# Design review: a nanobody against an actinomycete acyl carrier protein

The binder covers a largely helical face of an acyl carrier protein from Actinomycetes. Leucines, valines, a methionine and an isoleucine form a nonpolar patch there, bordered by serine and by acidic glutamates and aspartates. The binder is a nanobody (VHH) of 126 residues that meets this face with its three variable loops, CDR1, CDR2 and CDR3, and a little of its framework.

Target sequence: MSPSEILTHLTAILVRVAEVDSAAVTADKSFVEDLDVDSLVLVEAVVVAEDEFGVRISDDDMEHISTVGELVGHIERASSSAAGETGPAEAAGVGAGSAGQA

Starting binder: DVQLVESGGGLVQAGGSLRVSCAASGRTRRTAAYGWFRQAPGKEREFVAAIEIIGGITYYADSVKGRFTISRDSAKNTVYLQMNSLKPEDTAVYYCAAAEARAGGKSNDVDGYNYWGQGTQVTVSS

Predicted starting complex, target first:
């Protein structure tokens, strides 16, 4: 997934879990200071993001996350490494992909 | 579930220092904050200090600001409370606690914490 696709999905999670205004969510925004997200609610949003993106974010990484872009970056790197489910190109290859790349 | 084990309590002279530790284990993935609380005989459990996982933000009760420091070693999953300039009023059982995400509370409020250790006694003699 691209950074912009990750940001779109993460924004939906933040709206759902933390009741933020989707128009306010940009990469440079701080979760607590700019988006006014309750810090305990923010951990829930990160856990939901881990599950929906199929990634894991370590405690060390969490201690250094304060902005949306920082979280997007961690998700992007972790998702690219988990490319075992990445199939062939769009519609043309999906139906024929019986053997998958794994 | 999260298991919390405190250690390092003891007897110390007024003006002295003590560090208590809290080892966290188990399913800590949803833990949003760790806190220290204390309870003196006949009193309600009161907030002492907290550290939040995201951003590493710390909070302190006014009665301990400037004297106590909370910290966390994420590699060891251990939370510390360094207590300096101890007073007889600091005598209490000190509890480590963990708050789950969406626990419905604040990191400085006992009601926001879901998991608790058994406590370690700190006694400050005059």
């Amino acid at each position: 997934m691209s950074p912009s696709e990750i940001l779109t999905h993460l924004t939906a999670i933040l709206v759902r879990v933390a009741e933020v205004d989707s128009a306010a969510v940009t990469a440079d925004k701080s979760f607590v200071e700019d988006l006014d997200v309750d810090s305990l609610v923010l951990v829930e949003a990160v856990v939901v993001a881990e599950d929906e993106f199929g990634v894991r974010i370590s405690d060390d990484d969490m201690e250094h996350i304060s902005t949306v872009g920082e979280l997007v970056g961690h998700i992007e790197r972790a998702s690219s490494s988990a490319a075992g489910e990445t199939g062939p190109a769009e519609a043309a290859g999906v139906g024929a992909g019986s053997a998958g790349q794994a | 579930d999260v298991q919390l084990v405190e250690s390092g309590g003891g007897l110390v002279q007024a003006g002295g220092s003590l560090r208590v530790s809290c080892a966290a284990s188990g399913r800590t993935r949803r833990t949003a904050a760790y806190g220290w609380f204390r309870q003196a005989p006949g009193k309600e459990r009161e907030f002492v200090a907290a550290i939040e996982i995201i951003g590493g933000i710390t909070y302190y009760a006014d009665s301990v600001k400037g004297r106590f420091t909370i910290s966390r070693d994420s590699a060891k999953n251990t939370v510390y409370l360094q207590m300096n300039s101890l007073k007889p009023e600091d005598t209490a059982v000190y509890y480590c606690a963990a708050a789950e995400a969406r626990a419905g509370g604040k990191s400085n409020d006992v009601d926001g914490y879901n998991y608790w250790g058994q406590g370690t006694q700190v006694t400050v003699s005059s």

All structures here are computed, and every effect on binding is a judgment drawn from a predicted interface, with nothing measured. Residues are numbered sequentially along each chain, without an antibody numbering scheme. Each candidate is built on and compared with the reference, meaning the best design up to that point.

## The binder loops around target Val43

A101N replaces the binder's Ala101, a CDR3 residue resting against target Val43 and Glu44. The prediction is that this leaves the binder holding the target about as tightly, so the reference stays. Asn101 finds no lasting partner, and binder Ile53 loses its contact with target Met62. The alanine's packing seems to contribute little.

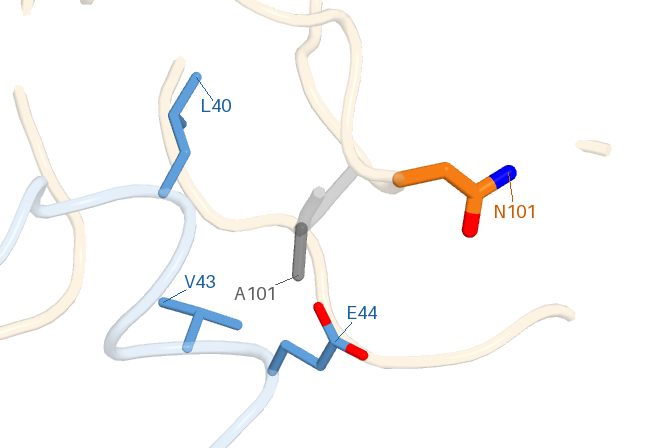
A101N beside target Leu40, Val43 and Glu44, with the old side chain in gray, the new one in orange and target residues in blue. Only one of the repeated predictions is pictured each time, with dashes for its possible hydrogen bonds; the description keeps to bonds found in a majority of the models.

I53V+I54A shortens two CDR2 side chains: Ile53, which lies on target Met62, and Ile54, which sits among target Leu42, Val43, Val46 and Ile65. Its computed binding is worse than that of the reference. The complex has no reliable predicted arrangement. Lost nonpolar contact is a plausible cause, but the two replacements cannot be separated.

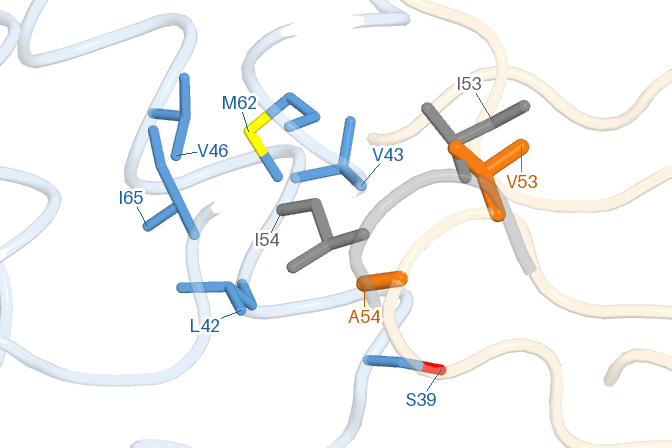
I53V+I54A with target Leu42, Val43, Val46, Met62 and Ile65.

I54V+A101I trims binder Ile54 within that nonpolar cluster and enlarges binder Ala101 beside target Val43 and Glu44. Adding the pair is expected to weaken binding. The binder cannot be placed with confidence, so no contacts show which replacement is responsible.

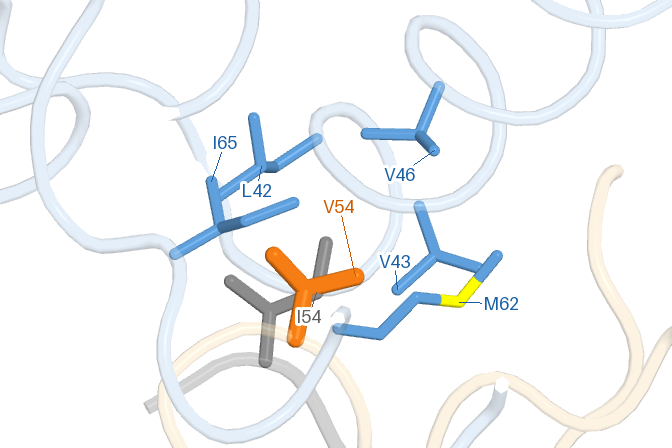
I54V among target Leu42, Val43, Val46, Met62 and Ile65.

## CDR1 against target Leu40 and Glu44

R30W+A32V changes binder Arg30, which forms a salt bridge with target Glu44, and binder Ala32, which touches target Leu40 and Val43. This candidate is predicted to bind less avidly than the reference. Its position on the target is uncertain. Crowding by either new side chain could contribute, as could the missing charge pair.

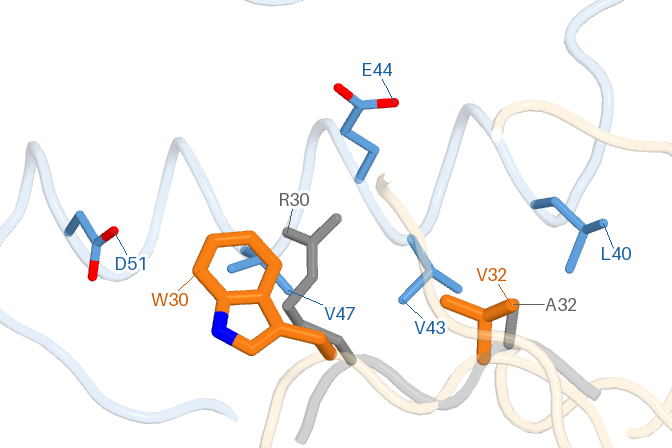
R30W+A32V near target Leu40, Val43, Glu44, Val47 and Asp51.

A32G removes only the methyl group that binder Ala32 presents to target Leu40 and Val43. In the model it yields a looser binder, with no well-defined docking geometry. Glycine gives up packing and makes a backbone more flexible, and either effect may matter. Together with the preceding candidate, this suggests that alanine is a suitable size here.

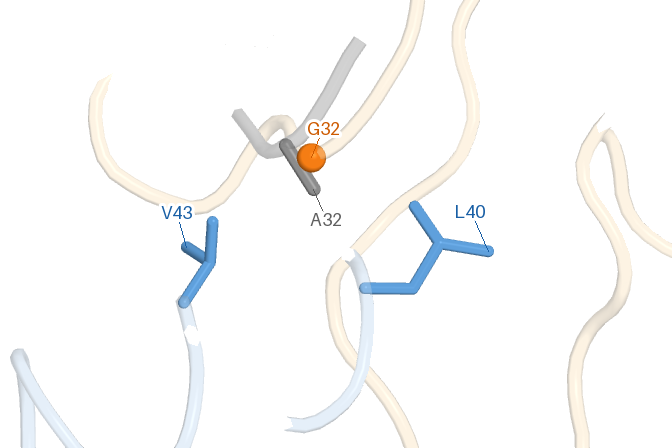
A32G next to target Leu40 and Val43.

## CDR2 from target Ser39 to Ile65

I54K puts a lysine where binder Ile54 meets target Leu42, Val43, Val46 and Ile65. Once it is made, the binder is expected to grip more loosely than the reference. No dependable structure emerges. Although the target is acidic, these particular neighbors are nonpolar, and burying a charge among them is probably costly.

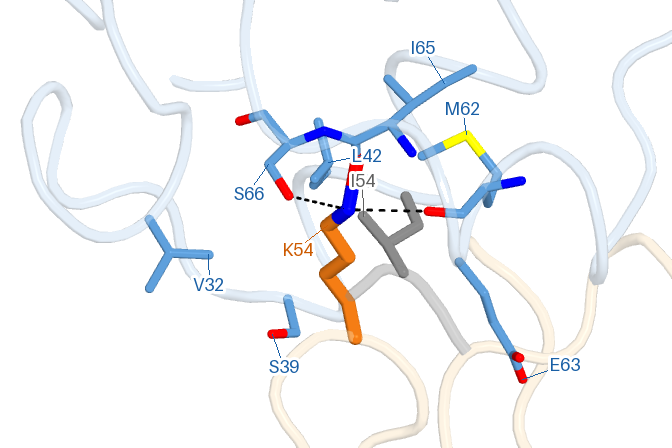
I54K with target Val32, Ser39, Leu42, Met62, Glu63, Ile65 and Ser66.

A33G+I53L+I54T alters binder Ala33, which grazes target Leu40, along with Ile53 on target Met62 and Ile54 in the nonpolar cluster. The combination probably leaves the binder less tightly bound, according to the prediction. How it would sit is unresolved. Threonine's hydroxyl may suit the cluster poorly, though the other replacements could be as much to blame.

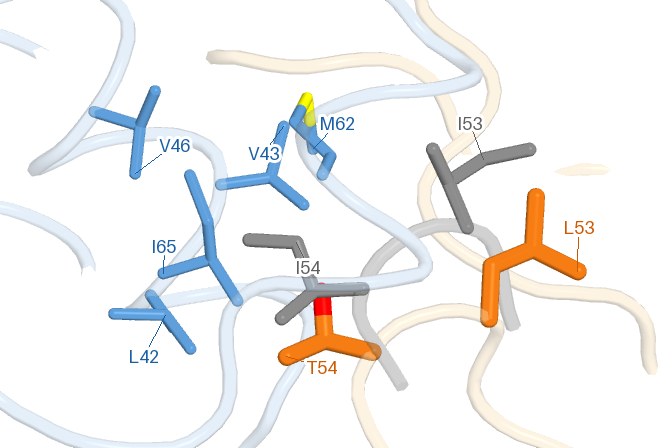
I53L+I54T with target Leu42, Val43, Val46, Met62 and Ile65.

R30G+E52I+I53R replaces three binder residues: Arg30, paired with target Glu44; Glu52, hydrogen-bonded to target Ser39; and Ile53, against target Met62. Its modelled binding is judged about equivalent, and the starting design remains the reference. Gly30 has no stable contact, Ile52 leans on Ser39, and Arg53 keeps Met62 while forming a salt bridge with target Asp59. Binder Ala32 and Ala101 lose touch with target Leu40 and Glu44, respectively. Gains and losses may roughly cancel.

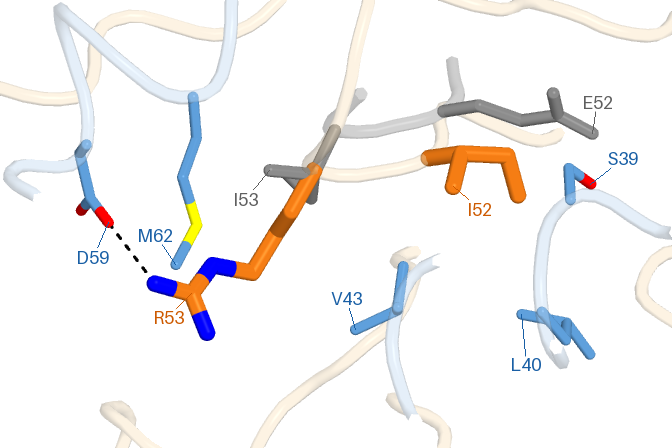
E52I+I53R with target Ser39, Leu40, Val43, Asp59 and Met62.

R30G+E52I+I54V again replaces the binder's partners for target Glu44 and Ser39, this time keeping Ile53 and shortening Ile54 in the nonpolar cluster. Adding these is predicted to tighten binding, and all three pass into the new reference. Val54 keeps the isoleucine's neighbors and also reaches target Met62. Ile52 rests on Ser39, which gains a hydrogen bond from binder Tyr59. As before, Gly30 has no steady partner, and the contacts of Ala32 with Leu40 and Ala101 with Glu44 disappear. CDR2 may be better seated, but no single replacement can be credited, and I54V also belongs to an earlier losing pair.

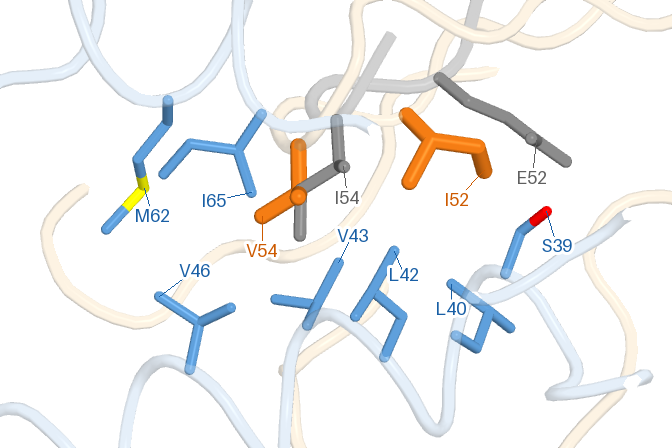
E52I+I54V with target Ser39, Leu40, Leu42, Val43, Val46, Met62 and Ile65.

G55S adds a side chain to binder Gly55, whose backbone hydrogen-bonds to that of target Met62. The candidate is predicted to bind far less avidly than the reference, and its placement is unreliable. Glycine allows close backbone approaches and conformations that other residues find strained, and this loop likely depends on one or both.

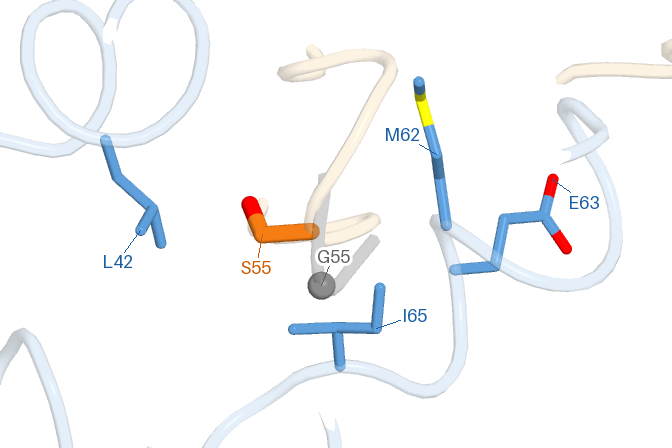
G55S laid onto the earlier design's pose, near target Leu42, Met62, Glu63 and Ile65.

## CDR3 and CDR2 along the target helix from Leu40 to Val47

A99L enlarges binder Ala99, a CDR3 residue with no consistent target contact. It yields a much tighter binder in the prediction and is carried forward. Leu99 now lies against target Leu40. The longer side chain probably spans a gap that alanine cannot, shielding both leucines from water. Because the replacement is made alone, the gain can be assigned to it.

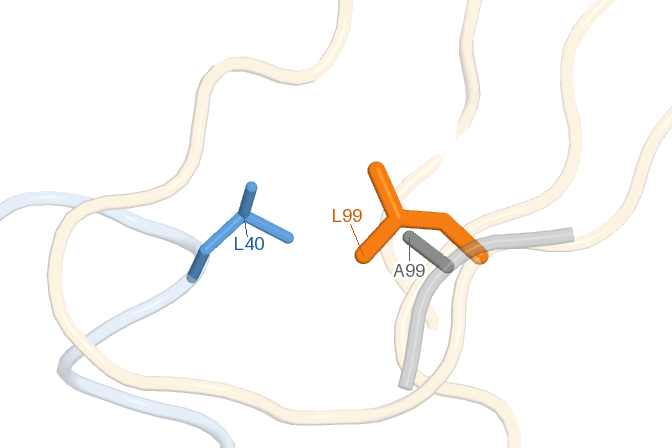
A99L beside target Leu40.

G55L+A101K+G105M changes binder Gly55, by now bonded to the backbones of target Met62 and Ile65, plus Ala101 and Gly105, which only brush target Val43 and Leu40, respectively. With these made, the computed grip is far looser than that of the reference. Leu55 keeps the Met62 bond and touches target Ile65 and Ser66, Lys101 lies on target Val43 and Val47, and Met105 meets Leu40 and Val43. However, the backbone bond to Ile65 is gone, binder Val54 loses Ile65, and binder Ala32 and Ile53 lose Val43. The added bulk seems to displace existing contacts. That agrees with G55S, although position 55 is not isolated here.

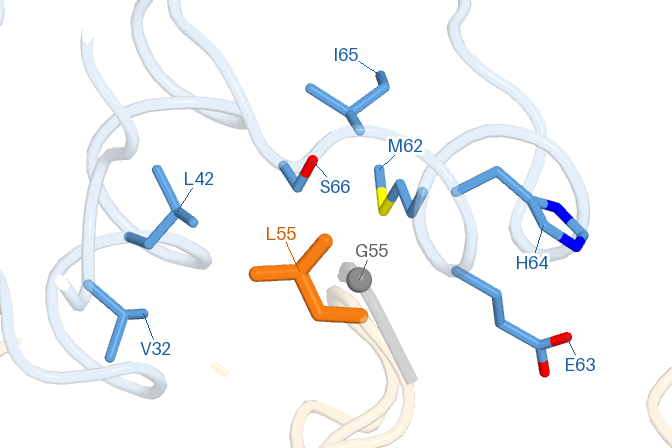
G55L with target Val32, Leu42, Met62, Glu63, His64, Ile65 and Ser66.

A101V adds two methyl groups to binder Ala101, which is in faint contact with target Val43. It is predicted to leave the binder more tightly bound, and joins the reference. Val101 reaches target Val47. A compact nonpolar branch plausibly suits this stretch of helix, where polar asparagine finds no partner in the starting design.

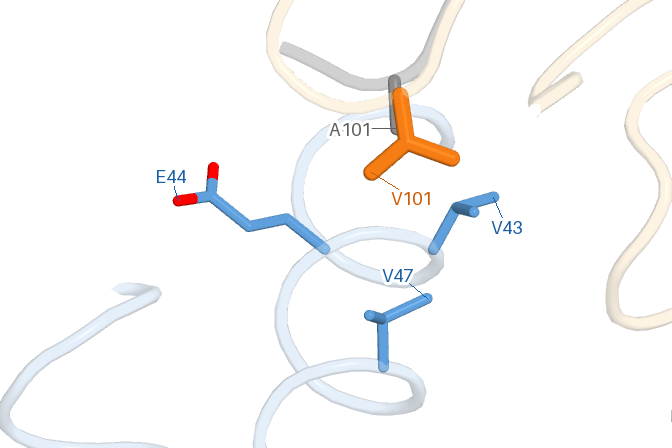
A101V near target Val43, Glu44 and Val47, with the old binder laid onto the new pose.

I53V+S107Y shortens binder Ile53, which now sits on target Val43, and enlarges binder Ser107 at the fringe of target Leu40. Its computed binding is judged better, and both replacements are kept. Val53 still touches Val43 and Tyr107 still only skims Leu40, so the contacts do not explain the gain or show which replacement supplies it.

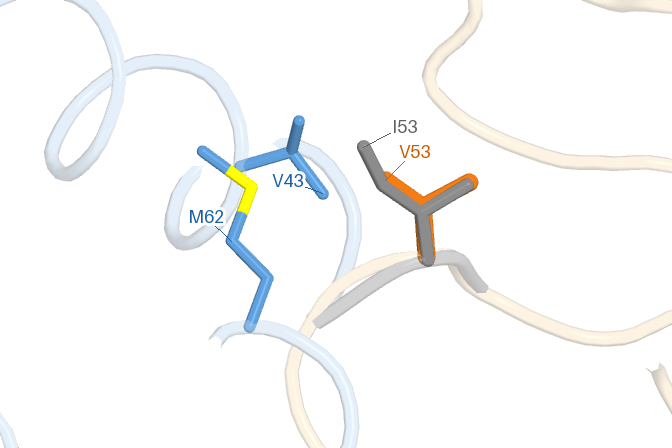
I53V with target Val43 and Met62.

V54I+V101P restores isoleucine at binder position 54, among target Leu42, Val43, Val46, Met62 and Ile65, and replaces binder Val101, which in this reference rests on target Glu44. Adding the pair is expected to make binding weaker. Ile54 has the same neighbors as valine, Pro101 touches Val43, and binder Gly55 gains a backbone bond to target Glu63. These contacts offer no clear cause. Proline may constrain CDR3 unfavorably, or isoleucine may fit less comfortably.

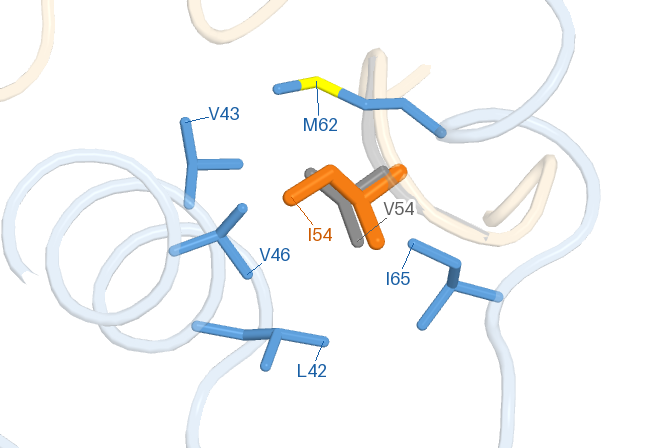
V54I among target Leu42, Val43, Val46, Met62 and Ile65.

## CDR1, the nonpolar patch and its acidic border

A33R places a long, charged side chain at binder Ala33, which just reaches target Leu40. This candidate is expected to bind far less avidly than the reference. The prediction settles on no trustworthy complex. There may be too little room for arginine, and leucine offers its charge no partner.

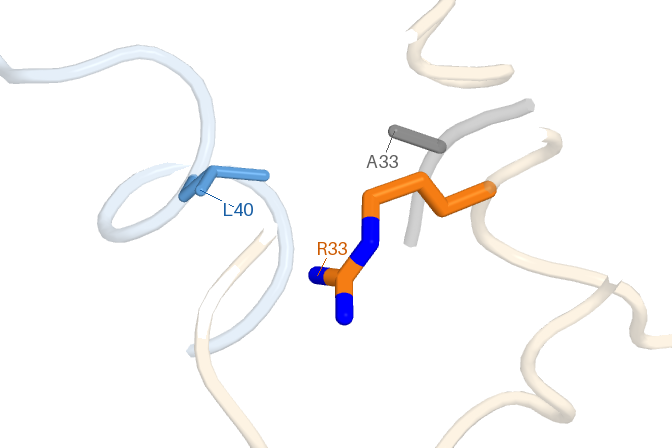
A33R beside target Leu40.

A33I puts a nonpolar side chain at the same lightly touching alanine. It yields a far looser binder in the model, even though Ile33 makes real contact with target Leu40. That contact does not account for the loss. Since charged and nonpolar replacements both fare badly, size is the likelier problem, perhaps through crowding of the binder's own loops.

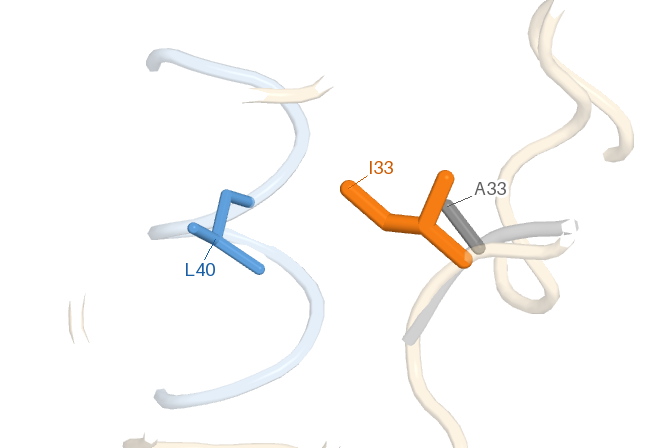
A33I beside target Leu40.

R29E+V54W+V101W reverses the charge of binder Arg29, which forms salt bridges with target Glu50 and Asp59, bonds to the backbone of target Ile57 and lies against the like-charged target Arg56. It also puts tryptophans at binder Val54, in the nonpolar cluster, and Val101, on target Glu44. Once these are made, the predicted grip is far looser than that of the reference, and no convincing geometry is found. Repulsion from the acidic border and overfilling by either ring are plausible causes that cannot be told apart.

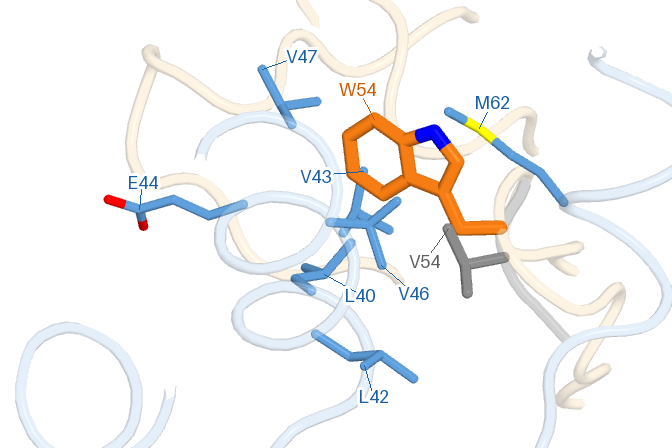
V54W laid onto the earlier design's pose, with target Leu40, Leu42, Val43, Glu44, Val46, Val47 and Met62.

## The whole interface

The best design carries R30G+E52I+I53V+I54V+A99L+A101V+S107Y. It is predicted to bind far better than the starting binder, and its interface is modelled with confidence.

Final binder: DVQLVESGGGLVQAGGSLRVSCAASGRTRGTAAYGWFRQAPGKEREFVAAIIVVGGITYYADSVKGRFTISRDSAKNTVYLQMNSLKPEDTAVYYCAALEVRAGGKYNDVDGYNYWGQGTQVTVSS

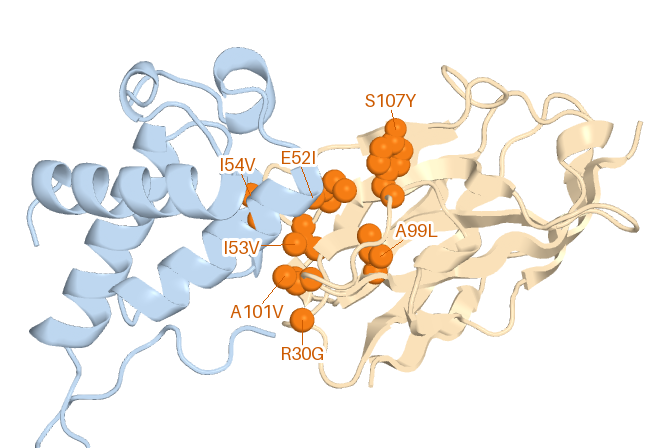
The whole final complex, with the target in pale blue, the binder in pale orange and the side chains that differ from the start as orange spheres.

The predictions favor modest nonpolar side chains over the center of this site. In the binder's CDR2, Val54 sits among target Leu42, Val43, Val46, Met62 and Ile65, with Val53 on Val43, while Ile52 and Tyr59 cover target Ser39. Binder Gly55 and Gly56 pair with the target backbone at Met62, Glu63 and Ile65, and position 55 is best left as glycine. In CDR3, the clearest predicted gains come from leucine at 99, reaching target Leu40, and valine at 101, near target Glu44 and Val47.

Around the acidic border, the favored model uses arginines: binder Arg29 pairs with target Glu50 and Asp59, Arg72 with Asp59 and Glu63, and Arg102 with Glu44. None is tested alone, so their value is inferred from the structure. Binder Arg30 appears dispensable, at least in the combination that is kept.

The predictions also favor keeping alanine at binder positions 32 and 33. They argue against glycine at 32, bulk at 33, lysine at 54 and even a small side chain at 55, while the case against large residues at 54 and 101 rests only on combined replacements. Added nonpolar bulk seems to help where there is a gap to fill, and a new contact alone does not ensure tighter predicted binding.